# A nanobody against a Myxococcia Dabb family protein

The surface this nanobody (VHH) covers is a helical patch, part hydrophobic and part polar, on a Dabb family protein from Myxococcia. The target sequence may be just one domain of that protein. All structures and binding outcomes here are computed predictions, and none comes from an assay.

Target: MIERVVLIKLKPEFATDEQRAAIAETTAATLPQAEGVRALRIGTPADARTRRDWDLCLQVVLDDVDAVERYRVDRVHRAYADEFLKPLMAKIHVFNFERFEAVAVS

Starting binder: QVQLVESGGALVQPGGSLRLSCAASGFTSRAYILRWYRQAPGKEREWVAGMSVLVGTPSYEDSVKGRFTISRDDARNTVYLQMNSLKPEDTAVYYCNVLGRGNYWGQGTQVTVSS

Here is the predicted structure of the unmutated complex.
Amino acid sequence: MIERVVLIKLKPEFATDEQRAAIAETTAATLPQAEGVRALRIGTPADARTRRDWDLCLQVVLDDVDAVERYRVDRVHRAYADEFLKPLMAKIHVFNFERFEAVAVS
Amino acid sequence: QVQLVESGGALVQPGGSLRLSCAASGFTSRAYILRWYRQAPGKEREWVAGMSVLVGTPSYEDSVKGRFTISRDDARNTVYLQMNSLKPEDTAVYYCNVLGRGNYWGQGTQVTVSS
Repeated sequence: MIERVVLIKLKPEFATDEQRAAIAETTAATLPQAEGVRALRIGTPADARTRRDWDLCLQVVLDDVDAVERYRVDRVHRAYADEFLKPLMAKIHVFNFERFEAVAVS
Repeated sequence: QVQLVESGGALVQPGGSLRLSCAASGFTSRAYILRWYRQAPGKEREWVAGMSVLVGTPSYEDSVKGRFTISRDDARNTVYLQMNSLKPEDTAVYYCNVLGRGNYWGQGTQVTVSS
């Protein structure tokens, strides 16, 4: 399982509570339809320190690195990234991590 | 049920203008991206323009920037494509598309740019 983490800083004109929520809601409605998405979590800043550097966090769960490539070129993902997100963002950082989970002991 | 119906396609001369409409119904949310696509005979369907309803920022394919304008009228649930300075290469069937919790297509409307 791959945890794909995406950090997005928005252009100043979109870096408001209302616009972050609108972008998050649109992301939640569209991006899960992209090839290979097993789960999607979307975060907005929880504190002022985070908001200073970042406006959105996307966490995309994919099966493996081959699934990451299929997702990357998928038409729904490309439409989201190129047509919707790119005009709104100032910077983006993307990371793909192998998922490691701890099991809680009762 | 989501339904999209395009209208306004016509025969126009080069340099002319045309306004396409897409009447939308059955949406329960405004969390979607409105898109216009076109398909010329023997070619693949290509993206022309899009805008998010909630954010409102439009985007355009390079060959139509400055000539085409996407817009919407919330009160009428209608999406528009204003096409100015039309060229013969703009000849195509134009499709309205909505990407949200589903991916919905209209039937298409024919635009022909010819002398």

Numbering is sequential along each chain and follows no antibody scheme. Each candidate carries a swap in the binder and is compared with the incumbent, the best design so far.

## 1. p.Ser59Met

The binder's Ser59, in CDR2, hydrogen-bonds to the backbone of target Glu83. Does p.Ser59Met make the binder stickier in the model?

Result: No, it is predicted to be less sticky, and the starting design stays. Methionine rests against target Pro87, but the hydrogen bond is gone, as is the contact between binder Thr57 and target Leu88. A greasy contact seems a poor substitute for the hydroxyl's bond.

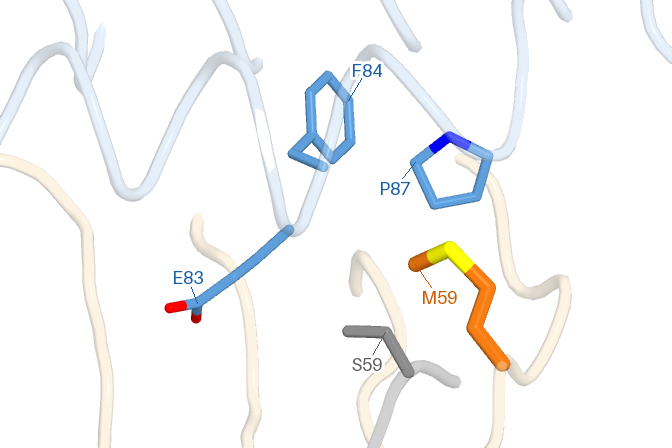
Close-up of p.Ser59Met with target Glu83, Phe84 and Pro87, showing the old side chain in gray, the new in orange and target residues in blue. These views use one predicted model apiece and draw its polar contacts as dashes; the text counts only contacts that most of the models share.

## 2. p.Gly102Ser

Gly102, in the binder's CDR3, only grazes target Gln33. Does p.Gly102Ser help or harm predicted binding?

Result: Neither, really, so the incumbent stays. Serine finds no lasting partner, and binder Val55 loses touch with target Phe14. The added hydroxyl appears to offer nothing.

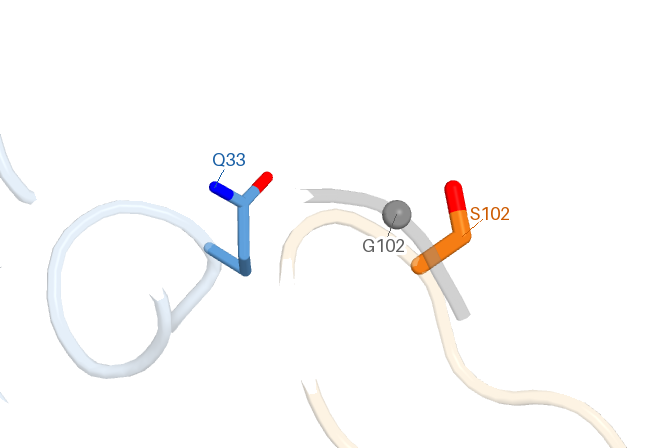
Close-up of p.Gly102Ser with target Gln33.

## 3. p.Leu99Ile

The binder's Leu99, in CDR3, lies against target Thr30. If p.Leu99Ile is introduced, does predicted binding go down?

Result: Yes, it drops steeply, and the swap is discarded. The model cannot place this candidate reliably. Isoleucine matches leucine in size and greasiness but branches nearer the backbone, so shape probably matters here.

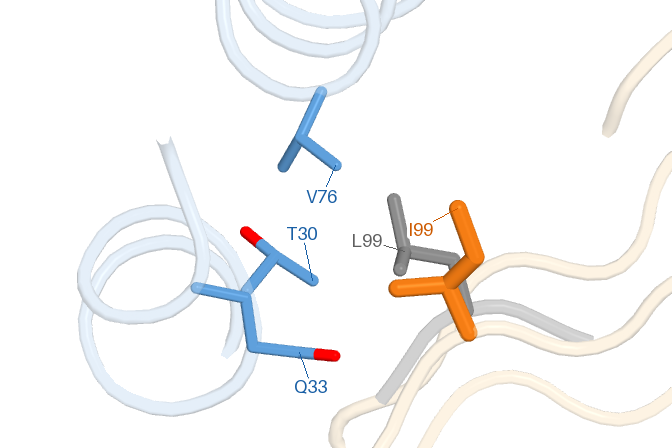
Close-up of p.Leu99Ile, laid onto the earlier design's pose, with target Thr30, Gln33 and Val76.

## 4. p.Ile33Ser

Ile33, in the binder's CDR1, nestles against target Thr26, Thr30 and Phe84. How does p.Ile33Ser compare with the incumbent in predicted affinity?

Result: It falls far short and is dropped. No trustworthy binding arrangement emerges. Small, polar serine presumably cannot fill the space beside the phenyl ring and the threonine methyl groups.

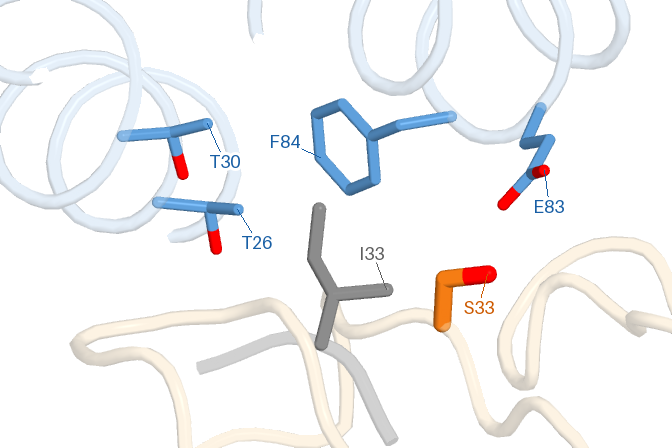
Close-up of p.Ile33Ser with target Thr26, Thr30, Glu83 and Phe84.

## 5. p.Leu99Asn

The binder still has Leu99 against target Thr30. Does p.Leu99Asn make it stickier in the model?

Result: No, it is predicted to be far less sticky, so leucine remains. The docking is again uncertain. Asparagine branches where leucine does but is polar. Taken with the isoleucine result, this suggests that the position needs both leucine's shape and its hydrophobicity.

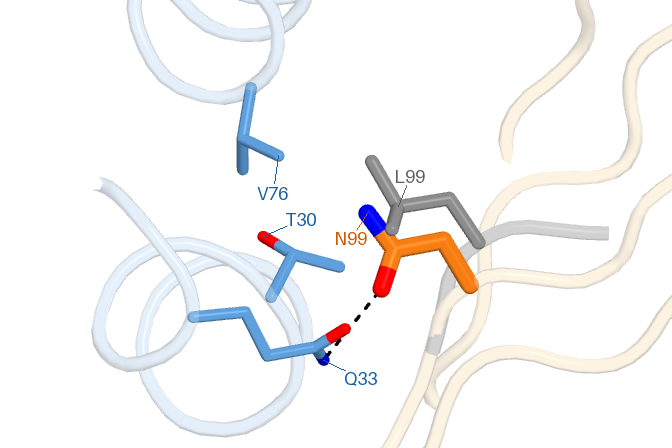
Close-up of p.Leu99Asn with target Thr30, Gln33 and Val76.

## 6. p.Asn103Glu

Asn103, in the binder's CDR3, just brushes target Gln33. Does p.Asn103Glu help or harm predicted binding?

Result: It helps, and this candidate becomes the incumbent. Glutamate forms a salt bridge with target Arg75, and the backbone of binder Gly102 gains a hydrogen bond to target Gln33. Binder Arg35 now also lies near Arg75, a potentially repulsive pairing. The longer, acidic side chain likely earns more than that pairing costs.

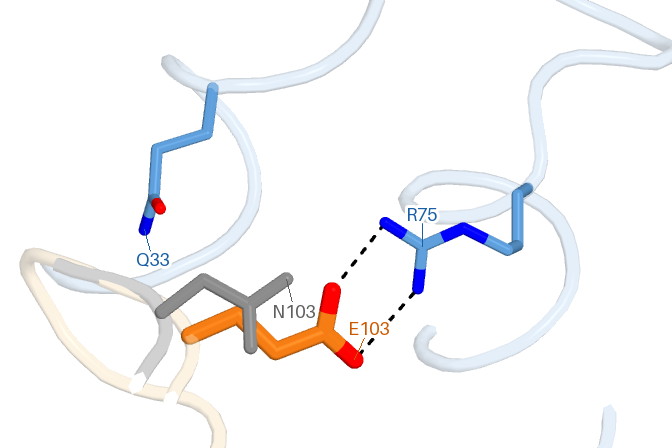
Close-up of p.Asn103Glu with target Gln33 and Arg75.

## 7. p.Arg30Lys

The binder's Arg30, in CDR1, has no persistent contact with the target. If p.Arg30Lys is introduced, does predicted binding go down?

Result: No, it holds steady, and the incumbent is unchanged. Lysine keeps the positive charge and likewise finds no partner, which probably explains the tie.

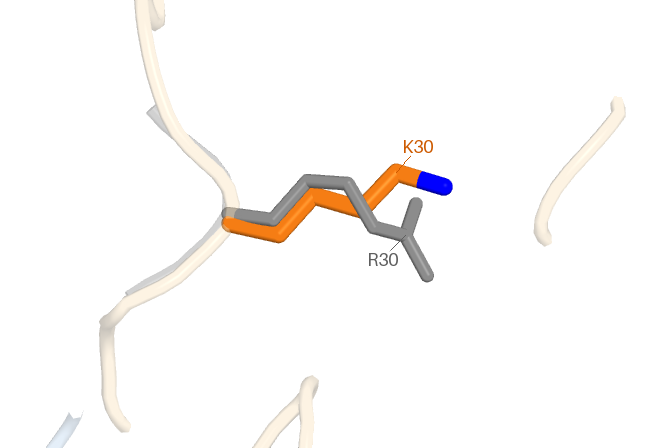
Close-up of p.Arg30Lys, with no target residue near enough to draw.

## 8. p.Ser52Trp

Ser52, in the binder's CDR2, sits against target Phe84. How does p.Ser52Trp compare with the incumbent in predicted affinity?

Result: It falls well behind and is set aside. The model settles on no dependable complex. Aromatic rings can pair favorably, but tryptophan is probably much too bulky for the space serine occupies.

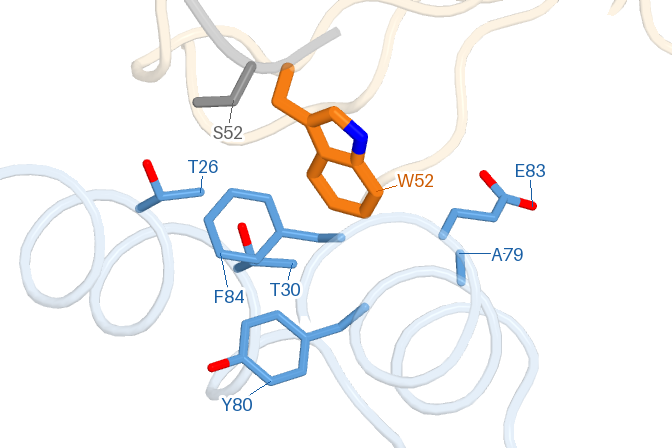
Close-up of p.Ser52Trp with target Thr26, Thr30, Ala79, Tyr80, Glu83 and Phe84.

## 9. p.Val55Ile

The binder's Val55, in CDR2, tucks into a hydrophobic cluster of target Phe14, Ala22, Ile23, Phe84 and Leu88. Does p.Val55Ile make the binder stickier in the model?

Result: No, it is predicted to be about equally sticky, so valine stays. Isoleucine touches the same residues. The cluster seems to accommodate an extra carbon without rewarding it.

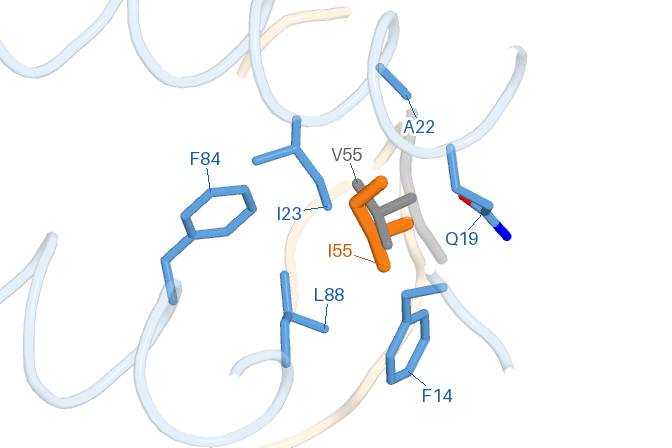
Close-up of p.Val55Ile with target Phe14, Gln19, Ala22, Ile23, Phe84 and Leu88.

## 10. p.Ile33Leu

In the incumbent, binder Ile33 touches target Thr26 and Phe84. Does p.Ile33Leu help or harm predicted binding?

Result: It helps, and the swap joins p.Asn103Glu in a new incumbent. Leucine keeps Phe84 but lets go of Thr26, while binder Leu99 loses target Thr30. These losses do not explain the gain. Given the serine result, the position seems to need hydrophobic bulk, and leucine's shape may simply fit more comfortably.

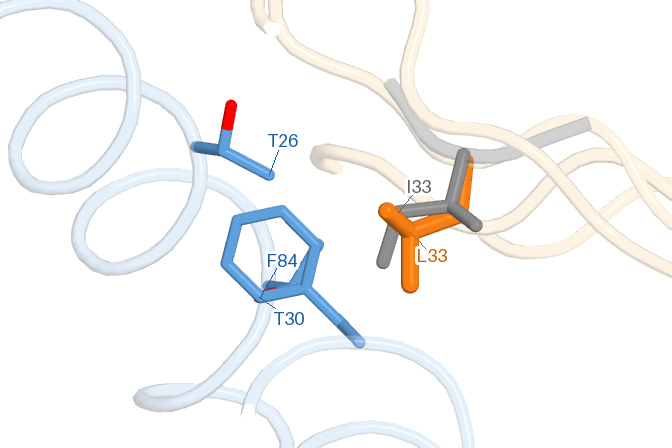
Close-up of p.Ile33Leu with target Thr26, Thr30 and Phe84.

## 11. p.Arg30Lys

With Leu33 in place, binder Arg30 still has no regular partner on the target. If p.Arg30Lys is introduced now, does predicted binding go down?

Result: No, it stays level, and arginine is retained. Lysine again makes no stable contact, so the position appears peripheral in both backgrounds.

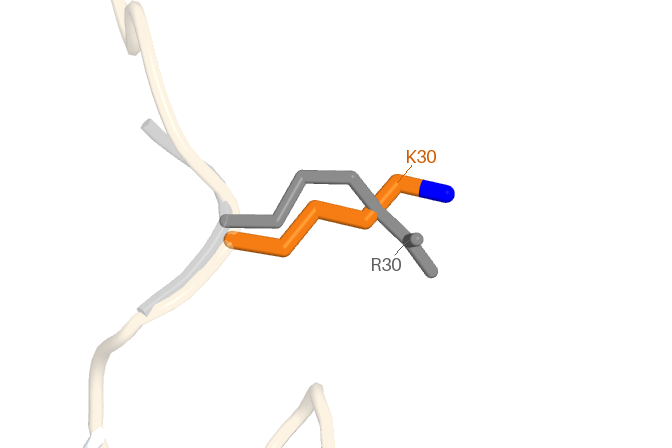
Close-up of p.Arg30Lys, with no target residue within drawing distance.

## 12. p.Leu54Lys

Leu54, in the binder's CDR2, leans on target Ala22 and Glu25. How does p.Leu54Lys compare with the incumbent in predicted affinity?

Result: It falls short and is not kept. Lysine preserves both contacts and adds a salt bridge to Glu25, so the contacts alone do not account for the decline. Perhaps the bridge fails to repay the cost of stripping water from the charges and restraining a flexible chain.

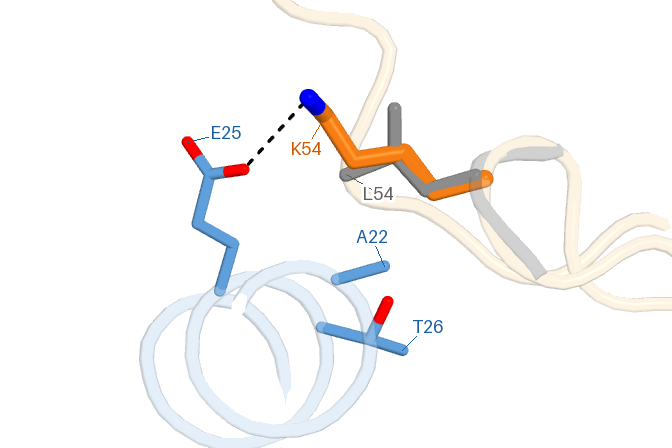
Close-up of p.Leu54Lys with target Ala22, Glu25 and Thr26.

## 13. p.Ser52Thr

The binder's Ser52 remains against target Phe84. Does p.Ser52Thr make the binder stickier in the model?

Result: No, it is predicted to be much less sticky, so serine stays. Threonine still touches Phe84, and no lost contact explains so large a fall. As with tryptophan, crowding is plausible: even a methyl group beside the backbone may be too much.

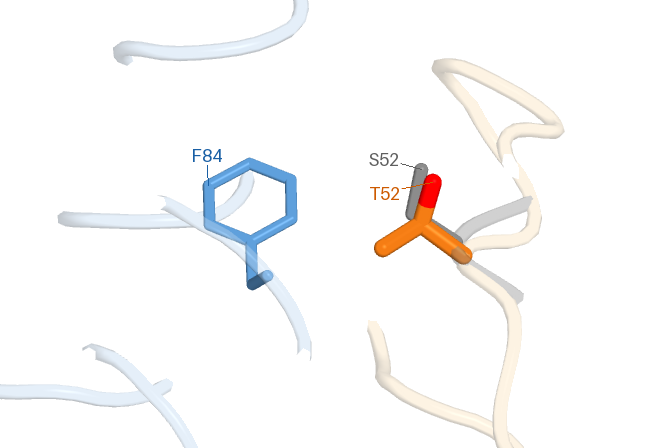
Close-up of p.Ser52Thr with target Phe84.

## 14. p.Ser52Asp

Binder Ser52 offers target Phe84 a small, uncharged neighbor. Does p.Ser52Asp help or harm predicted binding?

Result: It harms, and the incumbent stands. Aspartate keeps Phe84 and hydrogen-bonds to target Thr26, but binder Val55 loses target Ile23, Phe84 and Leu88. The new bond apparently comes at the expense of the hydrophobic cluster. Every replacement tried here is larger than serine, which is consistent with a cramped site.

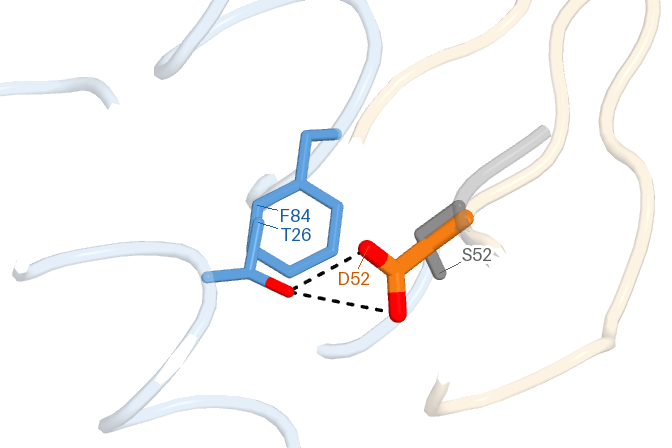
Close-up of p.Ser52Asp with target Thr26 and Phe84.

## 15. p.Ser59Glu

Binder Ser59 still holds its hydrogen bond to the backbone of target Glu83. If p.Ser59Glu is introduced, does predicted binding go down?

Result: Yes, it drops sharply, and the swap is rejected. Like methionine, glutamate touches target Pro87 and gives up the hydrogen bond. That shared loss probably hurts both, and a negative charge near Glu83 may add a further penalty.

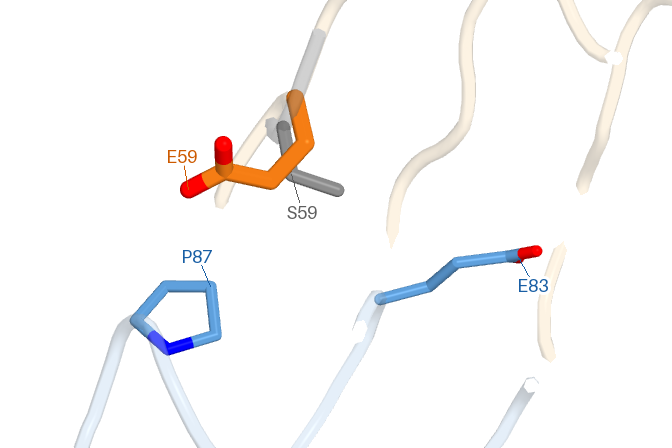
Close-up of p.Ser59Glu with target Glu83 and Pro87.

## 16. p.Thr57Ser

Thr57, in the binder's CDR2, meets target Phe14 and Leu88. How does p.Thr57Ser compare with the incumbent in predicted affinity?

Result: It matches the incumbent closely and does not replace it. Serine reaches the same residues, suggesting that threonine's methyl group contributes little.

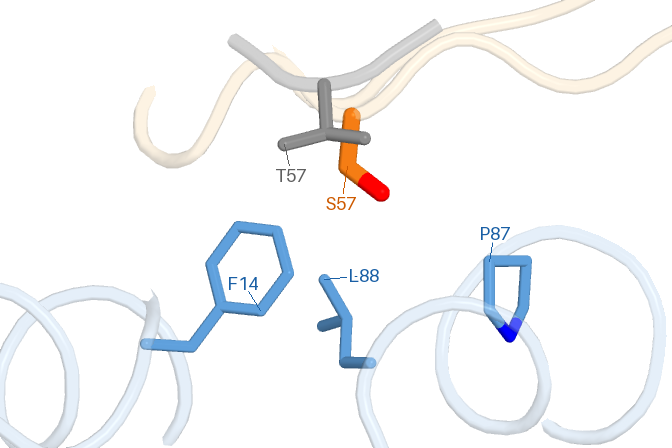
Close-up of p.Thr57Ser with target Phe14, Pro87 and Leu88.

## 17. p.Arg101Pro

The binder's Arg101, in CDR3, rests on target Ala29. Does p.Arg101Pro make the binder stickier in the model?

Result: No, it is predicted to be about as sticky, and arginine stays. Proline also rests on Ala29, so this contact likely needs only some hydrocarbon surface, with the charge dispensable.

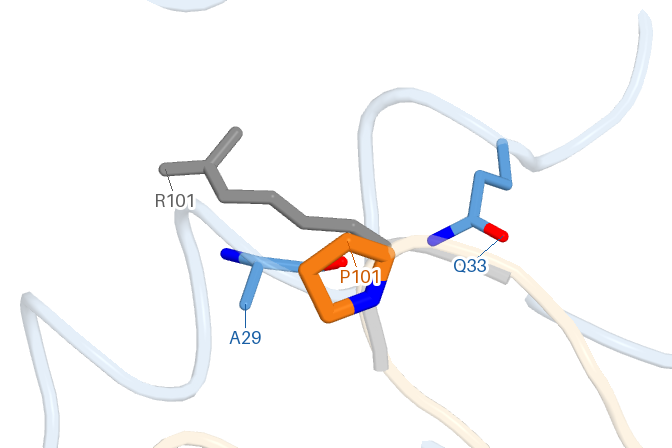
Close-up of p.Arg101Pro with target Ala29 and Gln33.

## What this target wants

The best design carries p.Ile33Leu and p.Asn103Glu. It is predicted to bind far better than the starting design, with moderate confidence in the modelled interface.

Final binder: QVQLVESGGALVQPGGSLRLSCAASGFTSRAYLLRWYRQAPGKEREWVAGMSVLVGTPSYEDSVKGRFTISRDDARNTVYLQMNSLKPEDTAVYYCNVLGRGEYWGQGTQVTVSS

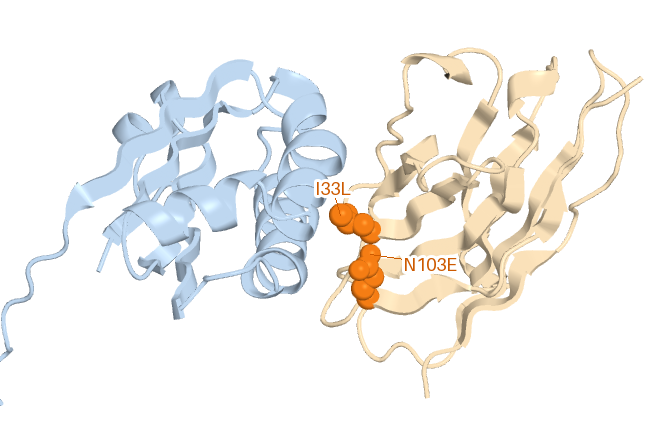
The whole final complex, with the target in pale blue, the binder in pale orange and side chains that differ from the start as orange spheres.

The predictions favor a close hydrophobic fit around target Phe84. On the binder, that means leucine at 33, little serine at 52, and valine or isoleucine at 55 in the adjoining cluster. Leucine is also preferred at binder position 54, beside target Ala22 and Glu25, and at 99, which finishes against target Val76.

Polar contacts complete the predicted interface. Target Glu83 takes a salt bridge from binder Arg35 and hydrogen bonds from binder Trp47 and Ser59, though only Ser59 is varied here. The backbone of binder Gly100 and Gly102 bonds to target Gln33, and a glutamate at binder 103 pairs with target Arg75. Binder positions 30, 57, 101 and 102 tolerate the swaps tried.

The predictions argue against enlarging binder Ser52, trading Ser59 for a long side chain, putting a small polar residue at 33, or replacing Leu99 with isoleucine or asparagine. They also caution against judging a swap by a new bond alone: binder Lys54 and Asp52 each gain one, yet both lower predicted binding.